Mutating a minibinder against chorismate--pyruvate lyase

Target, chorismate--pyruvate lyase from Burkholderiales: MQRTRQGTSPLLFDERLALPAPAATRAHAREVVLRCDGTPVVYARSVVRAVQVRGAWRSLVGLGTRPLAQLLFQQRHVERVSLGYARLPRCGPLRRHLERAWREATGDPPPAGPWWARRARYTRQRAPLLLMEVFSPLVLSRRSRLAMGTGGGRAGRQQPLRR

Starting binder: MRFRSENLFRLRKDGVEVEVSVEADRPPTDLELASVFMDAFDIVLQAKESPRSTTIRKPVVSANGREFELIITIRPRRRRR

Here is the predicted structure of the unmutated complex.
Amino acid sequence: MQRTRQGTSPLLFDERLALPAPAATRAHAREVVLRCDGTPVVYARSVVRAVQVRGAWRSLVGLGTRPLAQLLFQQRHVERVSLGYARLPRCGPLRRHLERAWREATGDPPPAGPWWARRARYTRQRAPLLLMEVFSPLVLSRRSRLAMGTGGGRAGRQQPLRR
Amino acid sequence: MRFRSENLFRLRKDGVEVEVSVEADRPPTDLELASVFMDAFDIVLQAKESPRSTTIRKPVVSANGREFELIITIRPRRRRR
Repeated sequence: MQRTRQGTSPLLFDERLALPAPAATRAHAREVVLRCDGTPVVYARSVVRAVQVRGAWRSLVGLGTRPLAQLLFQQRHVERVSLGYARLPRCGPLRRHLERAWREATGDPPPAGPWWARRARYTRQRAPLLLMEVFSPLVLSRRSRLAMGTGGGRAGRQQPLRR
Repeated sequence: MRFRSENLFRLRKDGVEVEVSVEADRPPTDLELASVFMDAFDIVLQAKESPRSTTIRKPVVSANGREFELIITIRPRRRRR
């Protein structure tokens, strides 16, 4: 079961710093939980200024549940102007949005463990788009496959124990 | 001397199974693995069904600027063994 939320939204505090606009600027936000073969893997949030859903980012409205990255690969004149990575804090506005969206999409709270996030800023026709992608620890954790009988055998190994 | 991880993940998507691992001169940190995995995920989203297995080797740079070699194997999906 896959759900999206899309519509006019206030910018989150850290989004205002990354998407410069006057304080009263209305935004359009899209949130989705992406699945690979039924397994939920990513929470994604994308944000543009609201006027741009009639302009440079009008394709955003029609995506449905599809990954925004597929749109970005297909569109002409889209450039990625910044990219950053961080561990998602245990609290804060993006974390609260993840928790709500994940429960709505899956019926369960987000899995325990470190969630890693990627934030990108793109431009098309001089209009910025922010994309936040937050990855489930179950997808990123190779160590869960090694926990059996391996103790301490992590980063120092020269070849994988599992195929 | 090269370090090679076990498979970072194995995902099934649209008739294929995709496995991803990395090679590096020394073991990666969690941040390095996470950033490289997130870049590999873009390739997984674009993977297409093929009648034959394919292995791609692609240089990638982690969040902290360290170079890795990404190894991606795309195989036709099997129902049971």

The site is a largely hydrophobic surface that includes target residues C36, V41, V42, Y85, W116, F135, V139 and L140, with the charged D37, R118, E133 and R142 alongside. The binder presents a helix to it, supported by its first strand. All structures and outcomes here come from structure prediction, and real binding may differ.

Each variant is compared with the parent sequence, the best design up to that point. Mutations always refer to the binder. They come in groups, so any explanation involving just one is an inference.

1. The first variant is R4->E/L11->A/A34->L/R77->V. Binder L11 rests against target C36 and binder A34 against target W116, while neither arginine has a steady partner. The modelled interface deteriorates, and the starting binder remains the parent sequence. No reliable placement is predicted, so new contacts cannot be read. Alanine may be too short to reach the cysteine, and leucine too bulky beside the tryptophan.

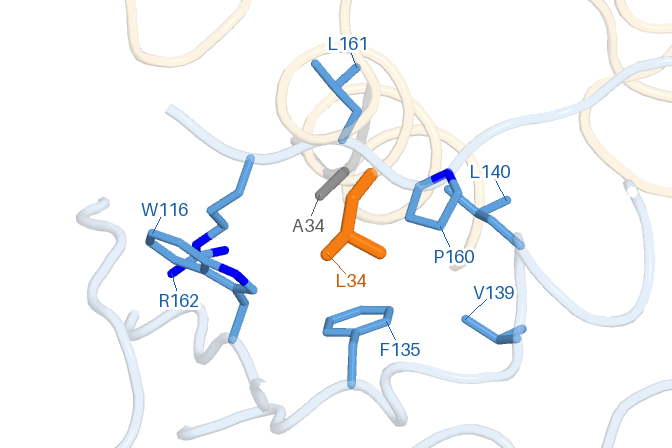
A34->L near target W116, F135 and L140, with the old side chain gray, the new one orange and target residues blue, as in all the close-ups. Dashes in these pictures mark polar contacts in a single prediction; the text follows the consensus of the predictions, so the two can differ.

2. L31->F/F37->I/F41->M alters three hydrophobic helix residues. The leucine meets target W116, the first phenylalanine meets target V139 and L140, and the second lies among target C36, V41, V42 and F135. The modelled interface deteriorates, leaving the binder's position uncertain, and the mutations are dropped. All three replacements are hydrophobic too, which suggests that shape matters as well as greasiness.

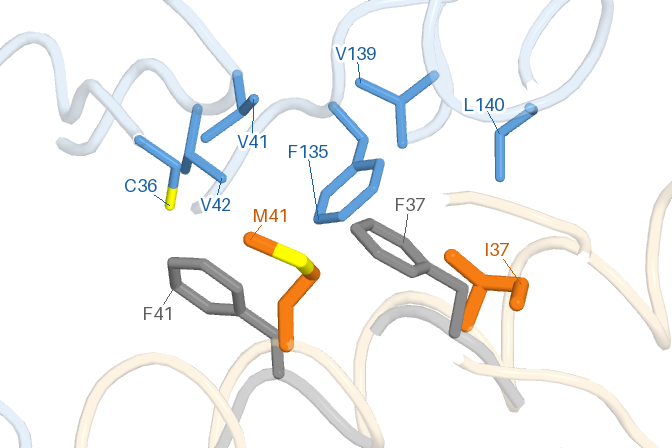
F41->M and F37->I with target C36, V41, V42, F135, V139 and L140.

3. In D30->N/F41->G/D42->L, the first aspartate only grazes target W116, and the phenylalanine fills the patch around target V42 and F135. Binder D42 touches target F73 and forms a salt bridge with target R118, but also lies near the like-charged target E133. Here the modelled interface deteriorates sharply, with no dependable pose. Glycine removes a well-connected ring and tends to destabilize helices, which could mask any benefit from the leucine.

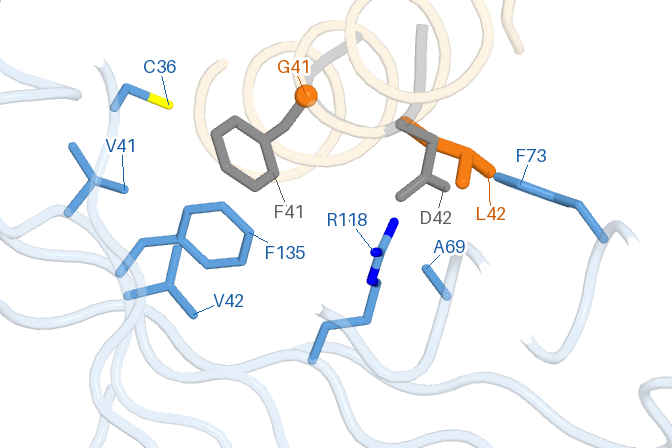
D42->L and F41->G near target V42, F73, R118 and F135, with the variant laid onto the earlier pose.

4. R4->A/L31->K/Q46->N changes an arginine with no regular contact, the leucine on target W116 and a glutamine touching target F73. The modelled interface deteriorates and no convincing complex emerges, so the parent sequence stands. A charged lysine may be a poor substitute for leucine on the tryptophan, and asparagine has less reach than glutamine.

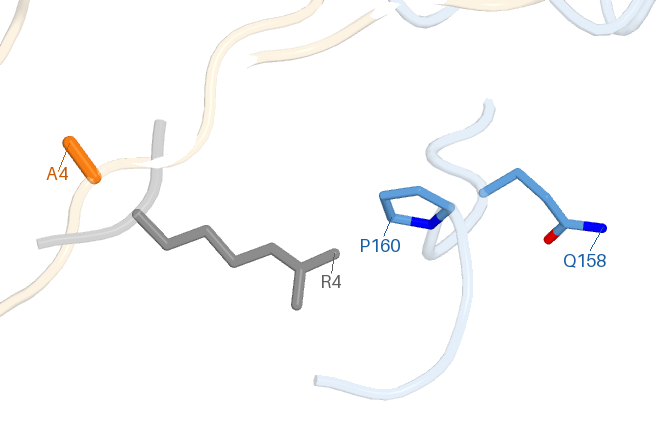
R4->A with target Q158 and P160.

5. F3->Y/E6->Q/L33->R/F37->V combines two loop positions that lack steady contacts with two helix positions. Binder L33 lies against target R142, and binder F37 against target V139 and L140. The modelled interface improves, and this variant becomes the parent sequence. In a shifted pose, the new arginine hydrogen-bonds to the backbone of target L140, while the valine touches that residue's side chain. The tyrosine reaches target M148 and the glutamine stays free. A directional bond beside a smaller hydrophobic residue may seat the helix better.

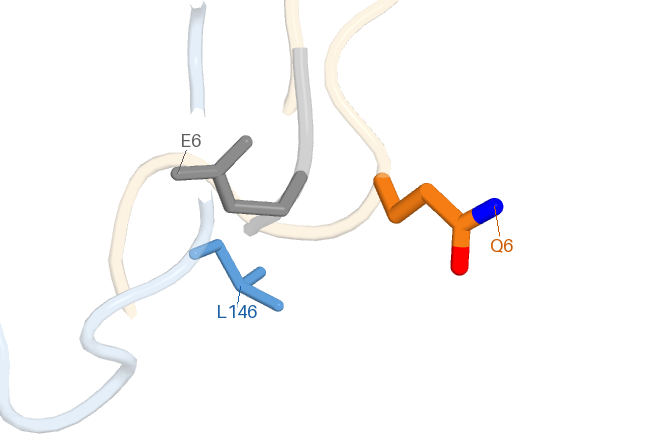
E6->Q near target L146, with the old binder laid onto the new pose.

6. Next comes D30->Q/D42->M/V61->T. Binder D30 brushes target W116, binder D42 sits between the opposite charges of target R118 and E133, and the valine has no steady contact. The modelled interface improves greatly, and all three mutations enter the parent sequence. The binder adopts a different pose, with the glutamine against target W116 and the methionine against target R118, E133 and F135. The threonine finds no partner. Methionine gives up a salt bridge, but plausibly repays it by removing repulsion and fitting flexibly against the aromatic ring.

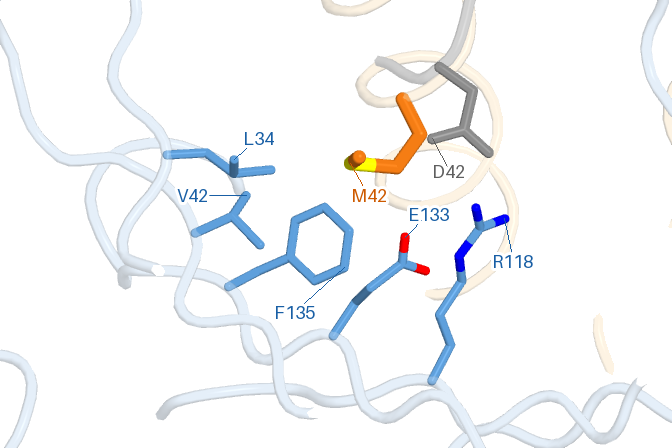
D42->M among target L34, V42, R118, E133 and F135, with the old binder laid onto the new pose.

7. R10->W/R12->S/D39->E/L45->M spans strand and helix. Binder R10 is near the like-charged target R145, and binder R12 skims target C36, D37, A147 and M148. The aspartate touches and hydrogen-bonds to target Y85 and pairs with target R118, while the leucine covers target L34 and C36. The result is a large deterioration of the modelled interface. The pose shifts and contacts do appear: tryptophan on target R145, backbone hydrogen bonds from the serine to target L146 and M148, and binder Q46 on target F73. However, glutamate keeps only the salt bridge, and methionine moves to target M148. The lost helix contacts may outweigh the gains.

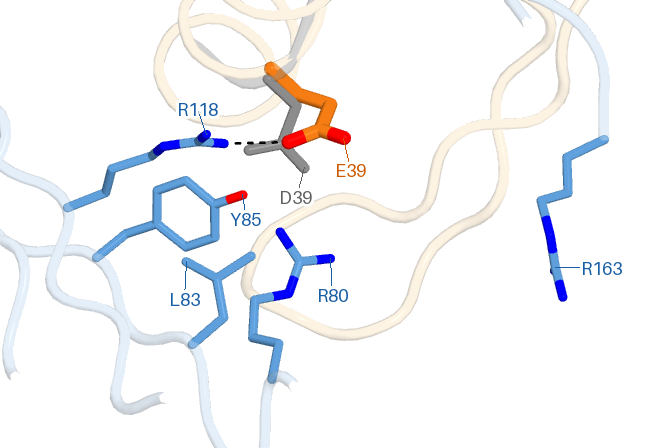
D39->E with target L83, Y85 and R118.

8. In D14->S/R33->Y/A34->M/V60->W, the aspartate lies near the like-charged target D37 and the valine is unengaged. The arginine bonds to the backbone of target L140 and touches target R142, and the alanine sits on target W116. The modelled interface deteriorates markedly. Tyrosine loses the bond and only grazes target S144. Methionine adds target L140 and tryptophan reaches target Y85, but as the binder shifts, its V37, M38 and A63 lose target V139, R118 and Y85, respectively. The added bulk may displace the helix.

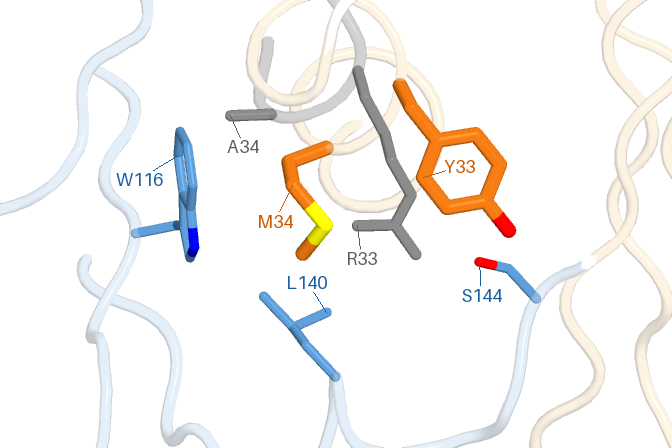
R33->Y and A34->M near target W116, L140 and S144, with the old binder laid onto the new pose.

9. D39->E/M42->F/A63->L changes the aspartate linking target Y85 and R118, the methionine on target R118, E133 and F135, and a loop alanine beside target Y85. With these, the modelled interface deteriorates severely and the binder cannot be placed with confidence. Every replacement is larger, so crowding around the target's tyrosine and arginine is a reasonable guess.

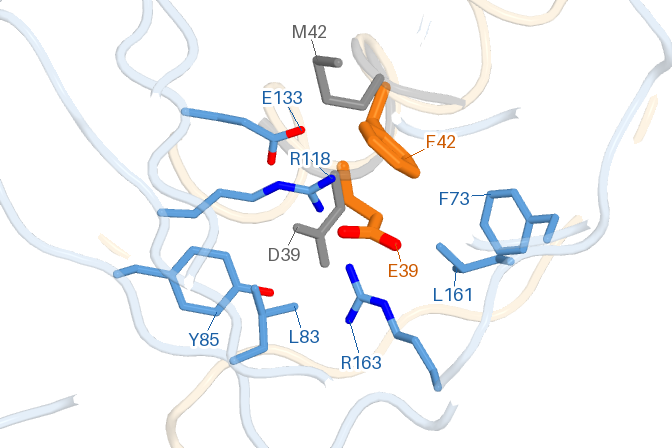
M42->F and D39->E near target Y85, R118 and E133, with the variant laid onto the earlier pose.

10. Q30->P/A34->Q/V37->I alters two residues on target W116 and the valine, which in the parent sequence touches both target V139 and L140. The modelled interface deteriorates by a wide margin. Proline makes no steady contact, the new glutamine spans target W116 and L140, and isoleucine just brushes target L140. Binder R33 loses its backbone bond and binder M42 leaves target R118. As in variant 8, enlarging binder position 34 accompanies a shift and losses elsewhere, suggesting little spare room.

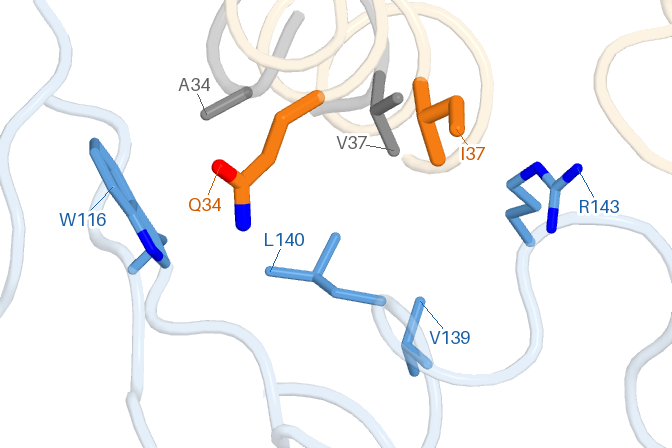
A34->Q and V37->I with target W116, V139 and L140.

11. F9->Y/R12->Q/L31->M/K48->R is chemically conservative in most places. The leucine lies on target W116, while the others make glancing contacts: the phenylalanine with target V139, the arginine around target D37, and the lysine with target R157. A steep deterioration of the modelled interface follows. Tyrosine gains a hydrogen bond to the backbone of target V139, and methionine adds target Y85. Yet the pose moves, taking binder L11 off target C36 and binder V37 off target V139. A new hydrogen bond may not pay for disturbed packing.

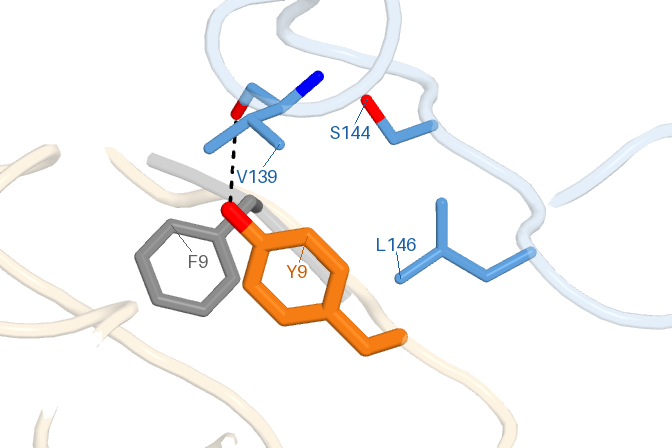
F9->Y near target V139, S144 and L146, with the old binder laid onto the new pose.

12. For R12->L/I43->Y/I56->S/A63->W, binder I43 touches target L161 and binder A63 touches target Y85. The arginine and binder I56 only skirt the surface, near target D37 and Q158. The modelled interface deteriorates strongly. Tryptophan keeps target Y85, but tyrosine and serine have no lasting partners. Binder L45 also loses target L34 and C36, and binder V37 loses target V139. The large rings may tilt the helix away.

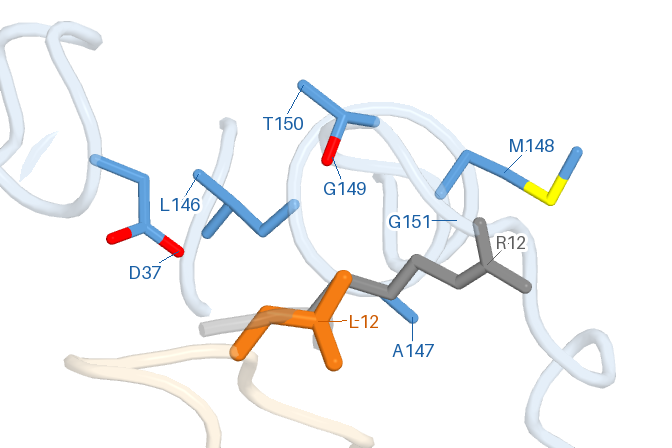
R12->L with target D37, L146, A147 and M148.

13. D14->N/V37->F/M42->D/Q46->R restores two starting residues, replacing the valine on target V139 and L140 and the methionine on target R118, E133 and F135. It also changes the aspartate near target D37 and the glutamine, which now touches target A69. The modelled interface deteriorates heavily, and no trustworthy pose remains. This fits the idea that valine and methionine contributed to the earlier gains, though neither is tested alone.

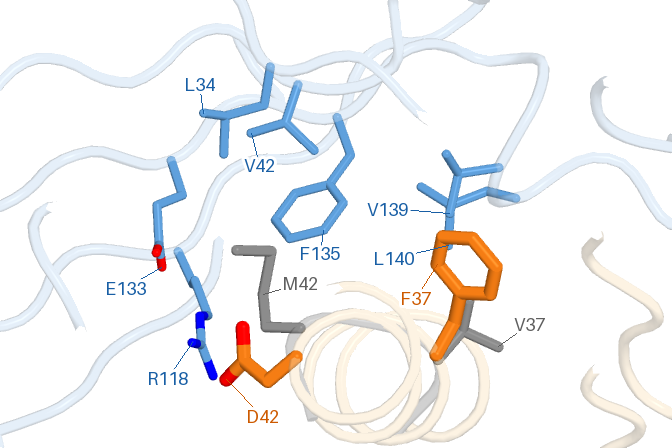
M42->D and V37->F near target R118, E133, F135, V139 and L140, with the variant laid onto the earlier pose.

14. In Q30->T/S35->A/L45->I/I56->L, the glutamine contacts target W116, the serine target Y85, and the leucine target L34 and C36. The isoleucine lightly meets target Q158. Mild as the mutations are, the modelled interface deteriorates substantially. Threonine and alanine keep their partners in a shifted pose, but the new isoleucine retains only a faint contact with target L34. Branching close to the backbone may deny it leucine's reach.

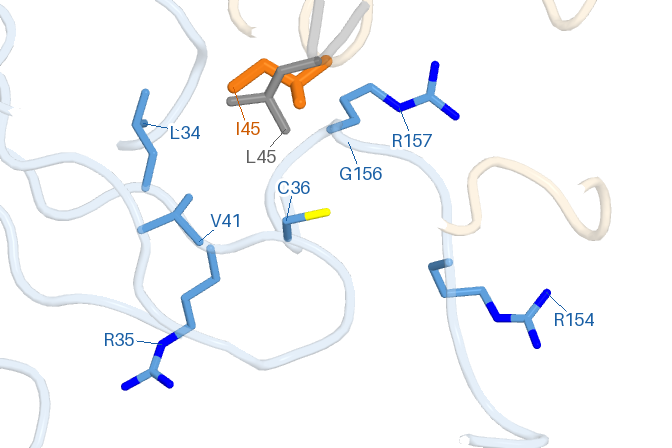
L45->I with target L34, R35, C36 and V41.

15. R10->L/A34->I/M38->Y changes the arginine near target R145, the alanine on target W116, and a methionine nestled among target Y85, W116, A117, R118 and F135. The modelled interface undergoes a major deterioration, with no secure placement. Any relief of charge repulsion is probably overwhelmed by forcing two bulkier side chains into a snug region.

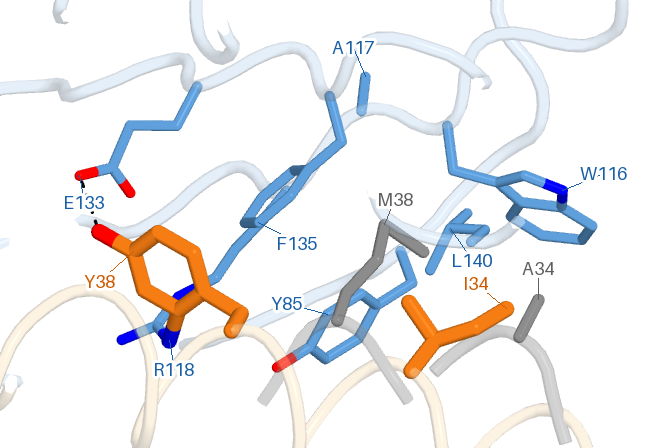
M38->Y and A34->I among target Y85, W116, A117, R118 and F135.

16. I43->T/L45->A/Q46->R reworks the far end of the helix, where these residues meet, in order, target L161, target L34 and C36, and target A69. The modelled interface deteriorates drastically. Threonine and alanine lose their contacts, and the shift separates binder V37 from target V139. Arginine keeps target A69 and forms a salt bridge with target E133, but also approaches target R118. That mixed electrostatic gain seems unable to replace the hydrophobic packing.

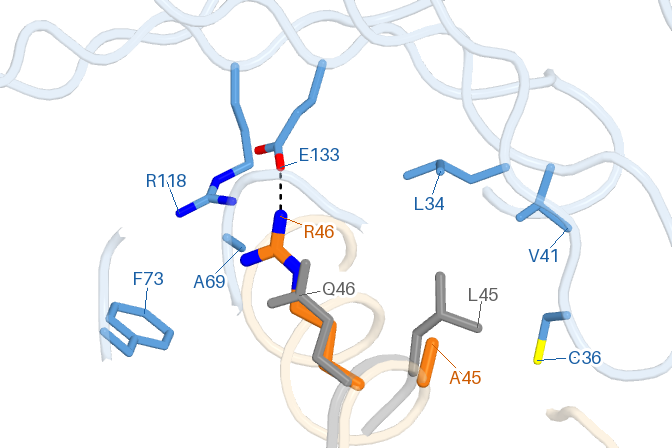
Q46->R and L45->A with target L34, C36, A69, R118 and E133.

17. L31->F/S35->P/Q46->E replaces residues touching target W116, Y85 and A69, respectively. There is a pronounced deterioration of the modelled interface. Phenylalanine finds no steady contact, binder Q30 also leaves target W116, and glutamate sits near the like-charged target E133. Proline still touches target Y85 but may distort the helix. Together with variant 16, this hints that either charge at binder position 46 meets a repelling neighbor.

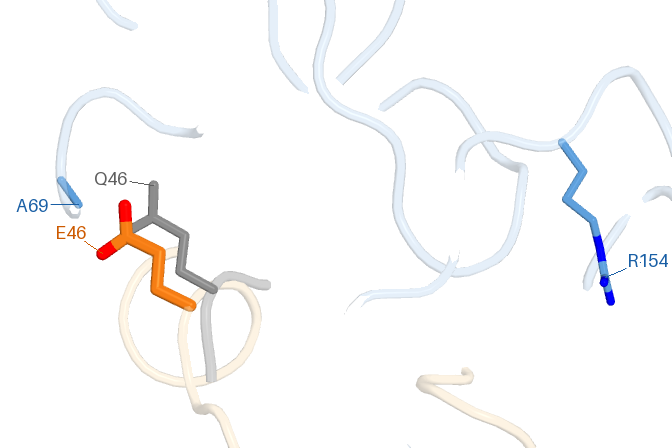
Q46->E with target A69 and R154.

18. R10->K/D14->E/R33->N changes the two residues near like charges, target R145 and D37, and the arginine that engages target L140 and R142. The modelled interface deteriorates considerably, and the parent sequence is kept. None of the new residues holds a steady contact. Binder R12 settles against target D37, but binder V37 loses target V139. Both repulsions disappear, so the likelier cause is that asparagine is too short to make arginine's backbone bond.

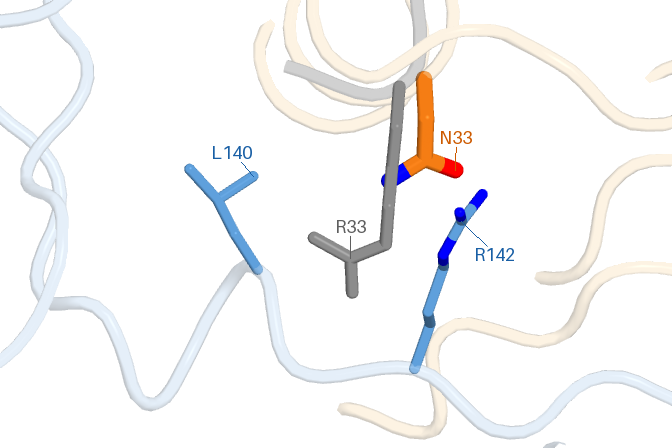
R33->N near target L140 and R142, with the old binder laid onto the new pose.

The best design is variant 6, which carries F3->Y/E6->Q/D30->Q/L33->R/F37->V/D42->M/V61->T. Its modelled interface is greatly improved over the start and is predicted with confidence.

Final binder: MRYRSQNLFRLRKDGVEVEVSVEADRPPTQLERASVVMDAFMIVLQAKESPRSTTIRKPVTSANGREFELIITIRPRRRRR

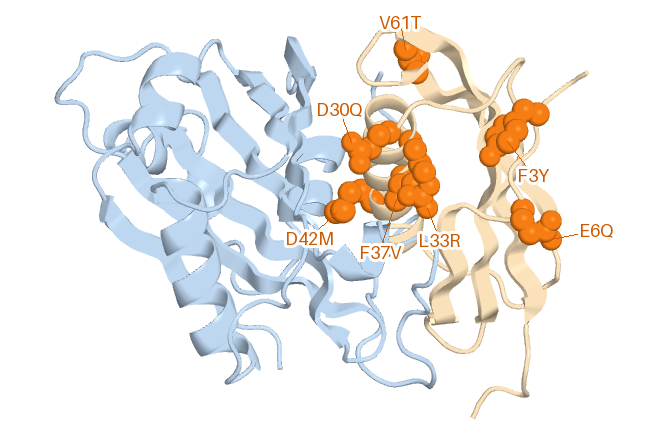
The final complex, with the target pale blue, the binder pale orange and side chains that differ from the start as orange spheres.

For this target, the predictions favor a closely fitted helix with a hydrophobic core. Binder M38 and M42 lay flexible, uncharged side chains against target R118 and F135, and binder F41 sets a ring among target V41, V42, F135, V139 and L146. Leucines at binder positions 11 and 45 cover target C36. Binder Q30, L31 and a small A34 line target W116, while a compact V37 meets target V139 and L140. Two polar residues appear to hold the helix in register: the long binder R33 reaches the backbone of target L140, and the short binder D39 links target Y85 and R118.

With the caution that no mutation is tested alone, the predictions argue against extra bulk at binder positions 34, 37 and 38, smaller side chains at 41, 43 and 45, charge at 42 and 46, and proline in the helix. They favor preserving this fit over adding contacts that move the binder off it.